Q: An arginine, long and charged among the site's many small or nonpolar residues, stands out on this target, a bacterial CinA C-terminal domain-containing protein. The binder is a 76-residue minibinder.

Target: MNSPIQKLSETIVKTLTLRRETISTAESITGGLIGGAITGIPGSSEVFLGGVISYSNQMKKDELGITAADIKKVGVVSEAIAVAMALAIKKRTKSTWAISSTGVAGPGSSDGVPAGTVWIGIAGPKIAQGIELSIAGKREIVRLGAVESALGAFERILTSSNSSKKK

Starting binder: NIPIEQYLIFNPDLSSLLVEKPKELPKEIREEARKIMKEHLIKIDKMIQEGKSDKELNKENEKTYKKMKKVYEKAQ

Predicted complex (target, then binder):
């Protein structure tokens, strides 16, 4: 009776455990729900190092080193900021992988960016990539859709990536 | 490294439908799809703020889902 989020999280924790790899998170729009999904899996403490909920621009600066100038230049809901968030938390925690999220949950737009616009960042040993999502729904649908999509994208990257050092 | 596909996600209430972007799309098709999705997000948010029902939101999502599938079929 597992939800899609729970099933994805179980696969992620299992795979990271077998590979002796770790993950951290830097979350804005999802408010800690990605970390919550991962930590909901028994044994996750062996792979999940932690993260930050950088919900304000000040927290993005203070905890992740993302400057106000960077945010002004490209917008806080952008590929560049999502990737920067993932890279920053990966570096800070020394994790193998990191997932980040930024976006507009609604109701209402933010700085001209429509509600439902989400960027996910994924950083790993050989990858740092943004994923654009458009999630049409009420606030909770946008937030949960972002969690599911972030975990789904990461699971695909993780299970398709193969470290030759870890065979 | 495996290429990462951009995901376009609709409200899943209507059968958990996801609009997956094909790995390679012509630039014009990608821009058309992005424009349609941006307009759709604006419309859905407006309907939410107006207090439209979940049924009305889902009907609008289904319309855009069908439109997006037609757009991606042009890349065949």
């Amino acid at each position: 009776m597992n939800s899609p989020i729970q099933k994805l999280s179980e696969t992620i924790v299992k795979t990271l455990t077998l590979r002796r790899e770790t993950i951290s998170t830097a979350e804005s729009i999802t408010g800690g729900l990605i970390g919550g999904a991962i930590t909901g899996i028994p044994g996750s403490s062996e792979v999940f190092l932690g993260g930050v909920i950088s919900y304000s621009n000040q927290m993005k600066k203070d905890e992740l080193g993302i400057t106000a100038a960077d945010i002004k230049k490209v917008g806080v809901v952008s590929e560049a900021i999502a990737v920067a968030m993932a890279l920053a938390i990966k570096k800070r925690t020394k994790s193998t992988w990191a997932i980040s999220s930024t976006g507009v949950a609604g109701p209402g737009s933010s700085d001209g960016v429509p509600a439902g616009t989400v960027w996910i960042g994924i950083a790993g040993p050989k990858i740092a990539q943004g994923i654009e999502l458009s999630i049409a729904g009420k606030r909770e649908i946008v937030r949960l859709g972002a969690v599911e999509s972030a975990l789904g994208a990461f699971e695909r990257i993780l299970t398709s990536s193969n470290s030759s050092k870890k065979k | 490294n495996i290429p990462i596909e951009q995901y376009l996600i609709f409200n899943p209430d209507l059968s958990s439908l996801l609009v997956e972007k094909p790995k390679e799309l012509p630039k014009e098709i990608r821009e058309e799809a992005r424009k349609i999705m941006k307009e759709h997000l604006i419309k859905i948010d407006k309907m939410i703020q107006e207090g439209k029902s979940d049924k009305e939101l889902n009907k609008e999502n289904e319309k855009t889902y069908k439109k997006m599938k037609k757009v991606y079929e042009k890349a065949q």

How do they meet?

A: Every structure and outcome here is computed from models of the interface, and none is measured. That arginine, target R156, meets E5 and Y7 in the binder's first helix. The binder's second helix lies across the target's S134 to A136 strand and nearby loops, and its third reaches target A136 and K138. Each mutant carries swaps in the parent sequence, meaning the best binder so far.

Q: Binder K55, in the third helix, has no steady target contact. Does K55E make this a weaker binder?

A: No, predicted binding is about unchanged, and the parent sequence stays. Glutamate finds no lasting partner either, which probably explains why reversing the charge matters so little.

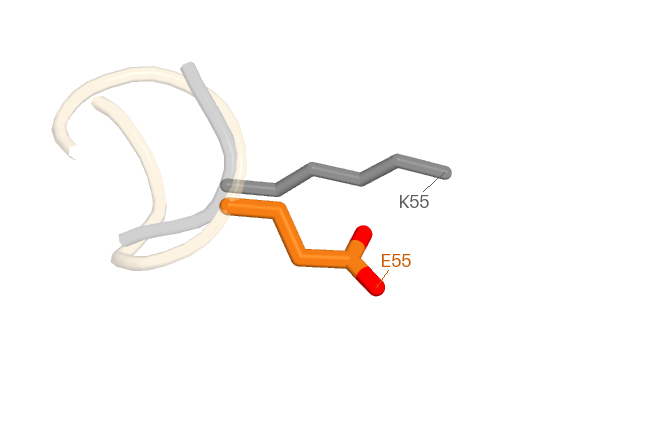
K55E, with the old side chain gray and the new one orange; target residues, blue elsewhere, are too distant to draw. Only one of the repeated predictions is pictured each time, with dashes for its possible hydrogen bonds; only those that persist from model to model count as bonds in the text.

Q: In the second helix, R34 forms a salt bridge with target E132, and L41 rests against target G116, S134 and A136. Is binding lower or higher after R34V+L41H?

A: Far lower, by prediction, with no reliable placement of the binder. Losing the charge pair or putting a polar ring against the strand could each be responsible.

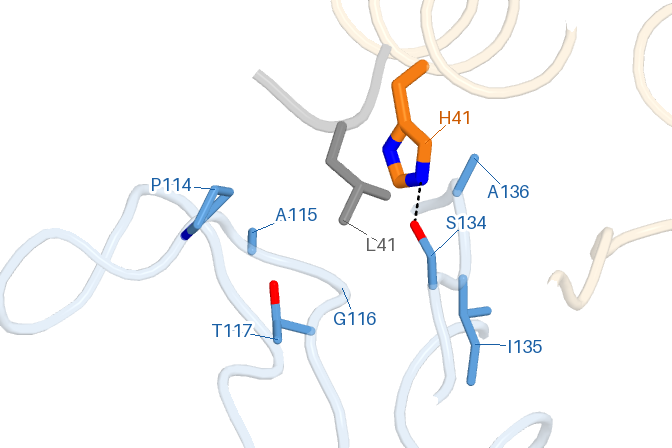
L41H amid target P114 to T117 and S134 to A136.

Q: Binder E5 makes a salt bridge with target R156. Is E5I enhancing, neutral or detrimental?

A: Neutral for predicted affinity, so it isn't kept. The binder shifts and I5 holds no steady contact, suggesting that this salt bridge is dispensable.

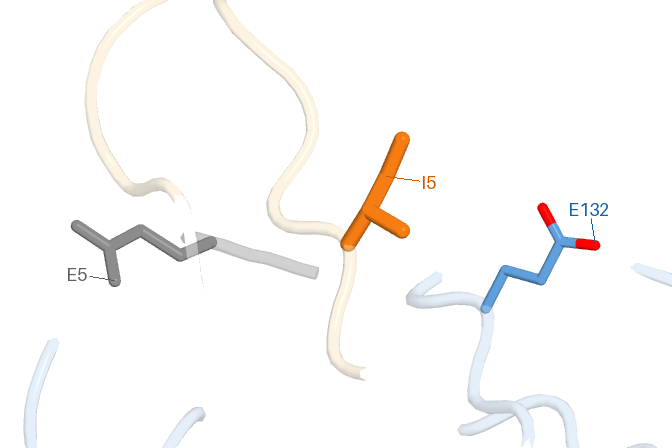
E5I near target E132, with the old binder laid onto the new pose.

Q: N1, at the binder's tip, has no regular partner on the target. Does N1Q help or hurt?

A: Neither, in the model. The pose moves, but the longer amide also stays unengaged, and the parent sequence stands.

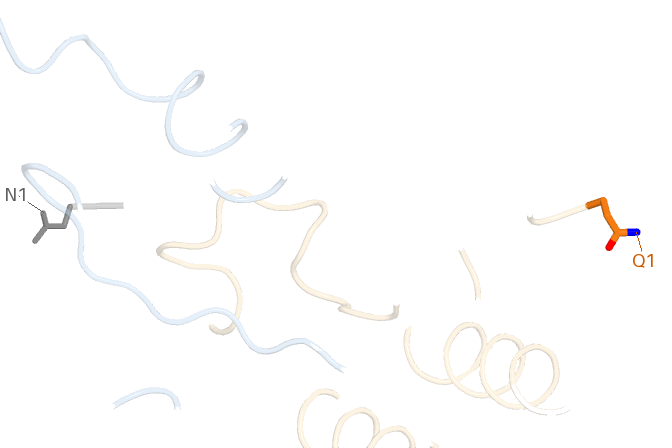
N1Q, with the old binder laid onto the new pose and no target residue near enough to draw.

Q: Should L41Y alone, replacing the leucine against target G116, S134 and A136, count as a gain-of-binding mutant?

A: No, it is predicted to lose binding heavily, and no convincing complex forms. Leucine lies against small residues, close to the target's backbone, so there is probably little room for a rigid tyrosine ring.

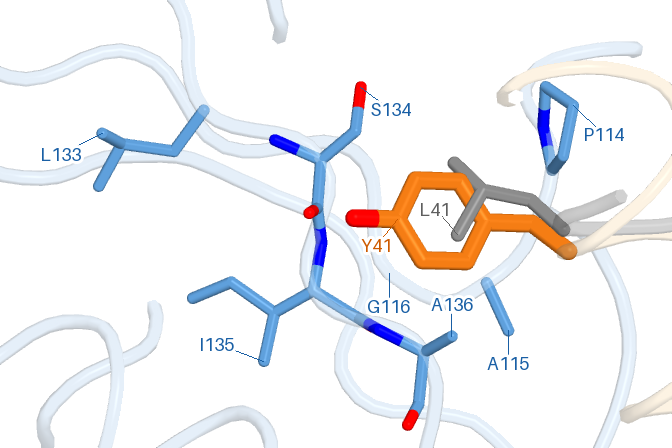
L41Y laid onto the earlier pose, beside target P114 to G116 and L133 to A136.

Q: Binder I44, in the second helix, touches target A136, and N61, in the third, hydrogen-bonds to that alanine's backbone. Does I44L+N61W weaken binding?

A: Yes, predicted binding is far weaker, and the pose is uncertain. Tryptophan may be too bulky to replace the amide, or leucine's different branching may fit poorly. The two effects can't be separated here.

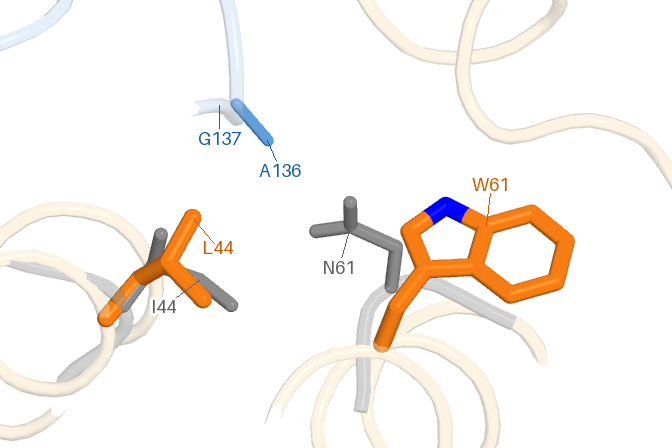
I44L+N61W beside target A136 and G137.

Q: The second helix's K38 leans on target P114, near L41's seat on target G116, S134 and A136. Is binding lower or higher after K38L+L41V?

A: Much lower in the prediction, which gives no trustworthy arrangement. Valine may fall short of the strand and suits helices less well than leucine, though K38L could also contribute.

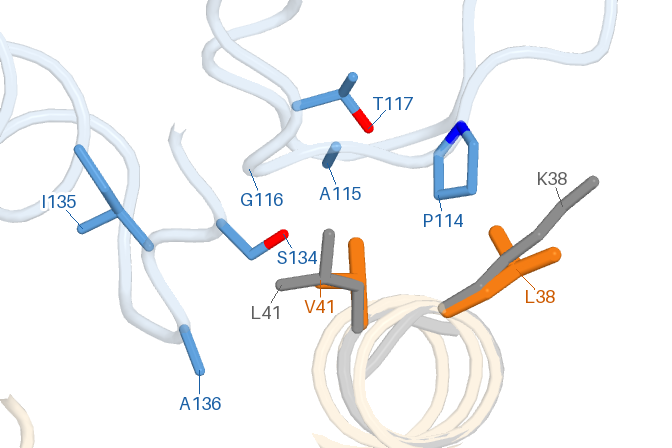
K38L+L41V laid onto the earlier pose, with target P114 to T117 and S134 to A136.

Q: I4, in the first helix, lies against target Q129 and I131. How would you classify I4L: enhancing, neutral or detrimental?

A: Neutral, as modelled, and it isn't carried forward. The binder moves and L4 has no lasting contact, so isoleucine's packing seems to add little.

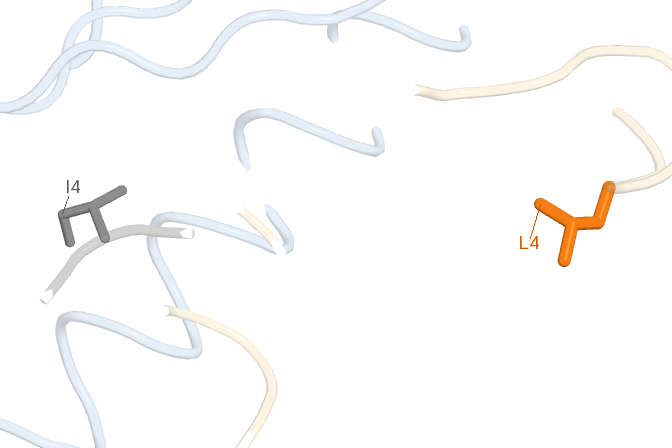
I4L, with the old binder laid onto the new pose and no target residue in drawing range.

Q: I9, in the binder's first strand, touches target I135, while L41 covers target G116, S134 and A136. Does I9L+L41E help or hurt?

A: It hurts predicted binding badly, leaving no dependable pose. Burying a charge where leucine sat is a plausible cause, since glutamate must shed its water there, but I9L isn't tested alone.

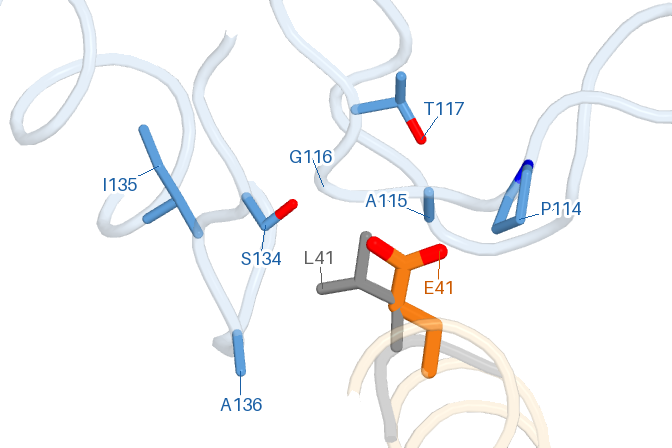
L41E laid onto the earlier pose, among target P114 to T117 and S134 to A136.

Q: Binder I4 contacts target Q129 and I131, whereas N11, in the first strand, has no steady partner. Is I4V+N11Y a gain-of-binding mutant?

A: No, the computed effect is neutral, and the parent sequence stays. In a shifted pose, V4 loses touch, while Y11 lies against target L133 and S149 and hydrogen-bonds to the serine. Binder Y7 reaches target I141, and binder F10 pairs its backbone with target S134. The gains may simply offset what the shift costs.

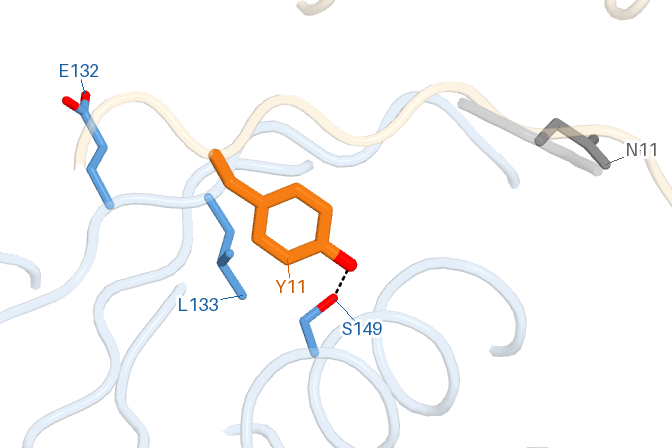
N11Y with target E132, L133 and S149, the old binder laid onto the new pose.

Q: Binder I44 meets target A136, and L57, in the third helix, meets target K138. Does I44R+L57F make a weaker binder?

A: Yes, far weaker by prediction, with no settled placement. Both side chains grow, and arginine brings positive charge near the target's lysine, so crowding or repulsion may be at work.

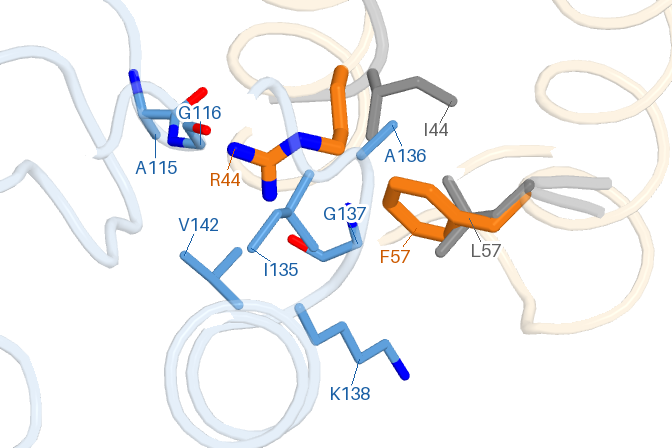
I44R+L57F laid onto the earlier pose, near target residues including I135 to K138.

Q: D45, in the second helix, hydrogen-bonds to the backbone of target G108 and touches target G108 and A115. One turn away, L41 sits on target G116, S134 and A136. Is binding lower or higher after L41V+D45I?

A: Far lower, as computed, and the model can't place the binder reliably. Isoleucine's side chain can't make that hydrogen bond, and valine has less reach than leucine. Either loss might be enough.

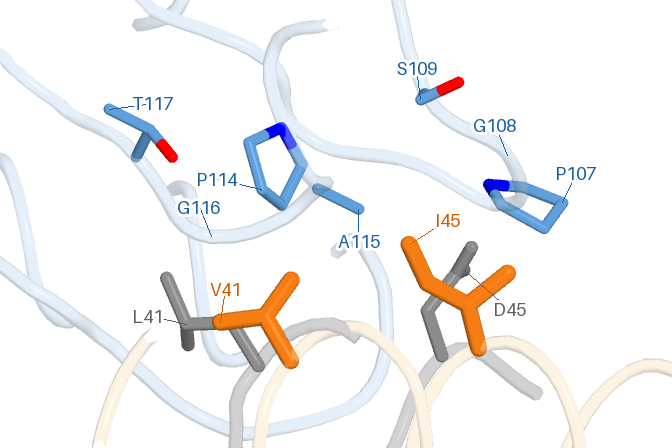
L41V+D45I laid onto the earlier pose, with target P107 to S109 and P114 to T117.

Q: Take D45L alone, replacing the aspartate that meets target G108 and A115. Enhancing, neutral or detrimental?

A: Strongly detrimental to predicted affinity, with no credible pose. Leucine is comfortable in a helix, so the likelier trouble is that the target's loop loses a polar partner for its backbone. That would fit the D45I result too.

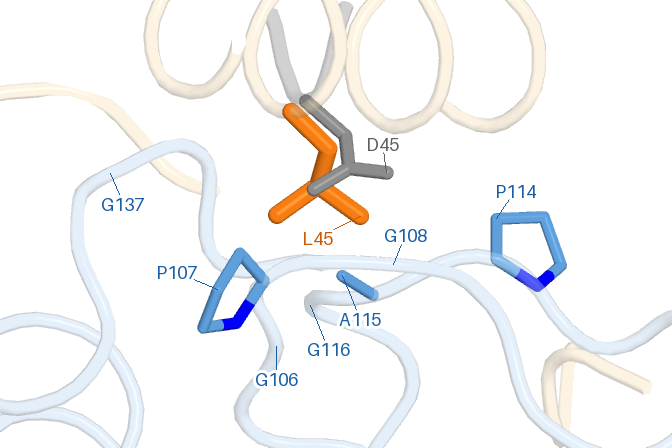
D45L laid onto the earlier pose, near target G106 to G108 and P114 to G116.

Q: With binder I4 against target Q129 and I131, and N61 bonded to the backbone of target A136, does I4F+N61Y help or hurt?

A: It hurts predicted binding. The pose shifts, F4 has no stable contact, and Y61 touches target A136 without the hydrogen bond. Binder L57 leaves target K138, although binder F10 gains a backbone bond to target S134 and binder H40 reaches target A136. The lost hydrogen bond may matter, as with N61W, but neither swap is isolated.

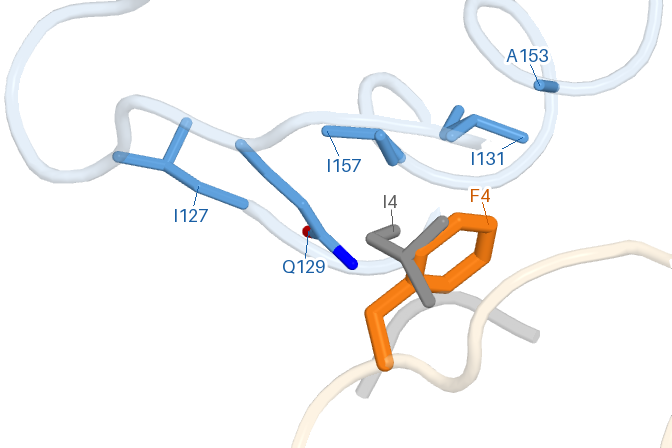
I4F with target I127, Q129, I131, A153 and I157.

Q: In the parent sequence, F10 of the first strand has no consistent target contact. Should F10S be considered a gain of binding?

A: No, modelled binding is about the same, so it isn't adopted. The binder shifts and serine just grazes target A136. The aromatic ring apparently contributes little.

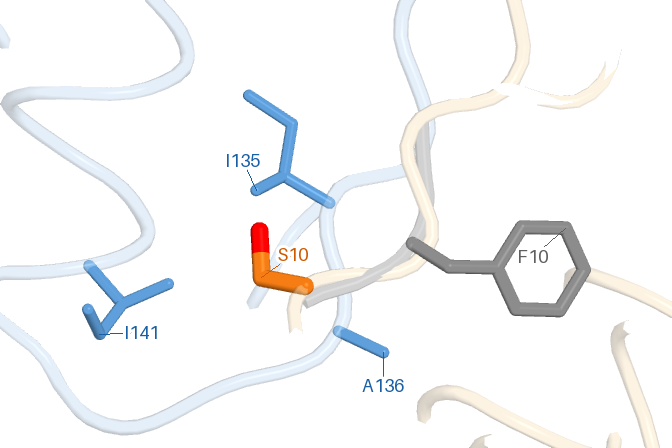
F10S near target I135, A136 and I141.

Q: Binder I9 rests on target I135, and N11 is unengaged. Does I9V+N11K weaken the binder?

A: No, expected binding is essentially unchanged, and the starting binder remains the parent sequence. Despite a shift, V9 still meets target I135, while K11 finds no steady partner. A smaller branched side chain seems adequate at position 9.

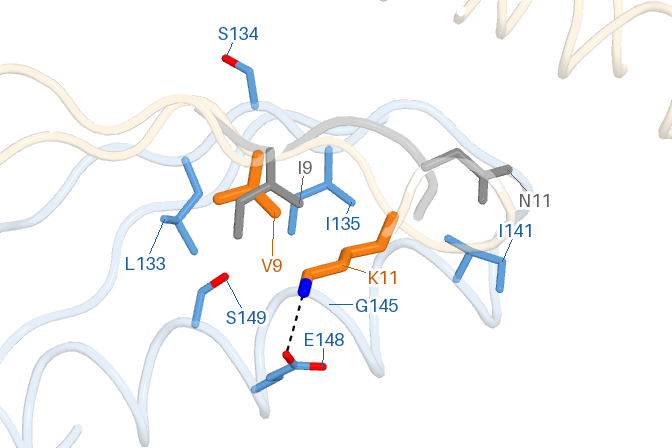
I9V+N11K with target residues including L133 to I135, E148 and S149.

Q: In the first helix, I4 touches target Q129 and I131, while Y7 lies on target L133 and hydrogen-bonds to target R156. Is binding lower or higher after I4N+Y7K?

A: Far higher in the prediction, and this mutant becomes the parent sequence. The new side chains don't explain it: N4 has no steady contact, and K7 sits near the like charge of target R156. However, the binder repositions, so that its L17 pairs backbones with target A136 and its L18 settles against target I135 and G145. Removing the old contacts may let the binder's second strand lie along the target's strand, though neither swap can take the credit alone.

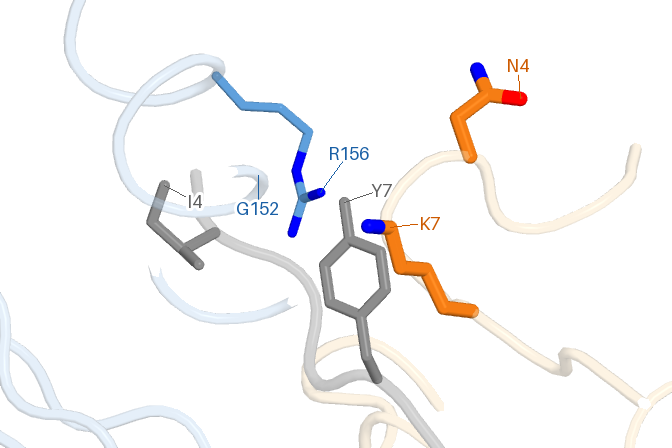
I4N+Y7K near target G152 and R156, with the old binder laid onto the new pose.

Q: In that second strand, K21 now touches target E132, forming both a backbone hydrogen bond and a salt bridge, and also hydrogen-bonds to target S134. Is K21I enhancing, neutral or detrimental?

A: Enhancing for predicted affinity, and it is kept. I21 gives up the salt bridge and the bond to target S134 but retains the backbone bond and packing with target E132, which binder R34 now presses against too. Isoleucine's preference for strands may steady the pairing, while R34 still supplies a countercharge.

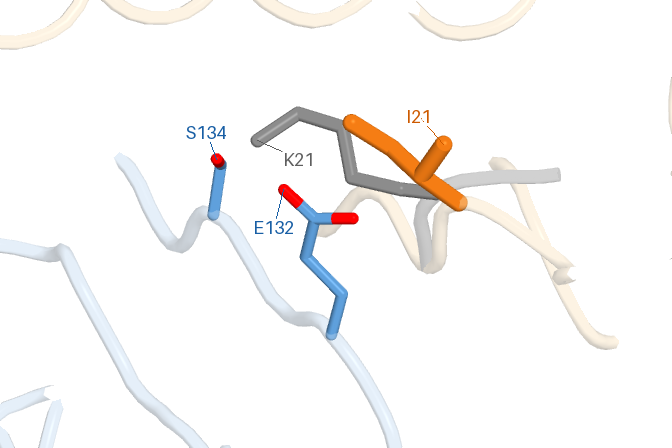
K21I beside target E132 and S134.

Q: Which design comes out best overall?

A: The one carrying I4N+Y7K+K21I, which is predicted to bind far better than the start and has a confidently modelled interface.

Its sequence: NIPNEQKLIFNPDLSSLLVEIPKELPKEIREEARKIMKEHLIKIDKMIQEGKSDKELNKENEKTYKKMKKVYEKAQ

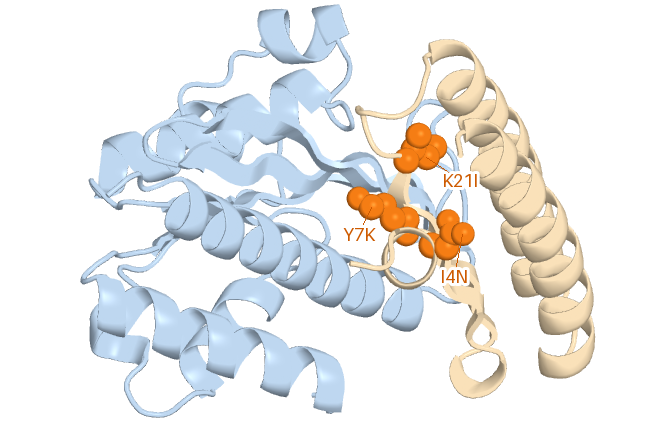
The whole final complex, target pale blue and binder pale orange, with the side chains changed by I4N+Y7K+K21I as orange spheres.

Q: What does this target want from a binder?

A: The predictions favor a strand paired with the target's own, with binder L17, V19 and I21 bonding to the backbones of target A136, S134 and E132. Isoleucine does better than lysine at 21. Nonpolar L14 and L18 cover target I141, I135 and G145, while binder E20, K23 and R34 form salt bridges with target R156, E79 and E132, respectively, though none of these is tested singly.

They also favor keeping the second helix's contact face, especially a medium-sized aliphatic leucine at 41, against target G116 and S134 to A136, and a short, hydrogen-bonding aspartate at 45, for the backbone of target G108. Tyrosine at 41 and leucine at 45 are the clearest things to avoid. Every mutant altering 41, 44, 45 or 61 fares worse, though the evidence at 44 and 61 comes only from paired swaps. By contrast, the first helix's original contacts appear expendable, and extra contacts alone don't ensure better predicted binding.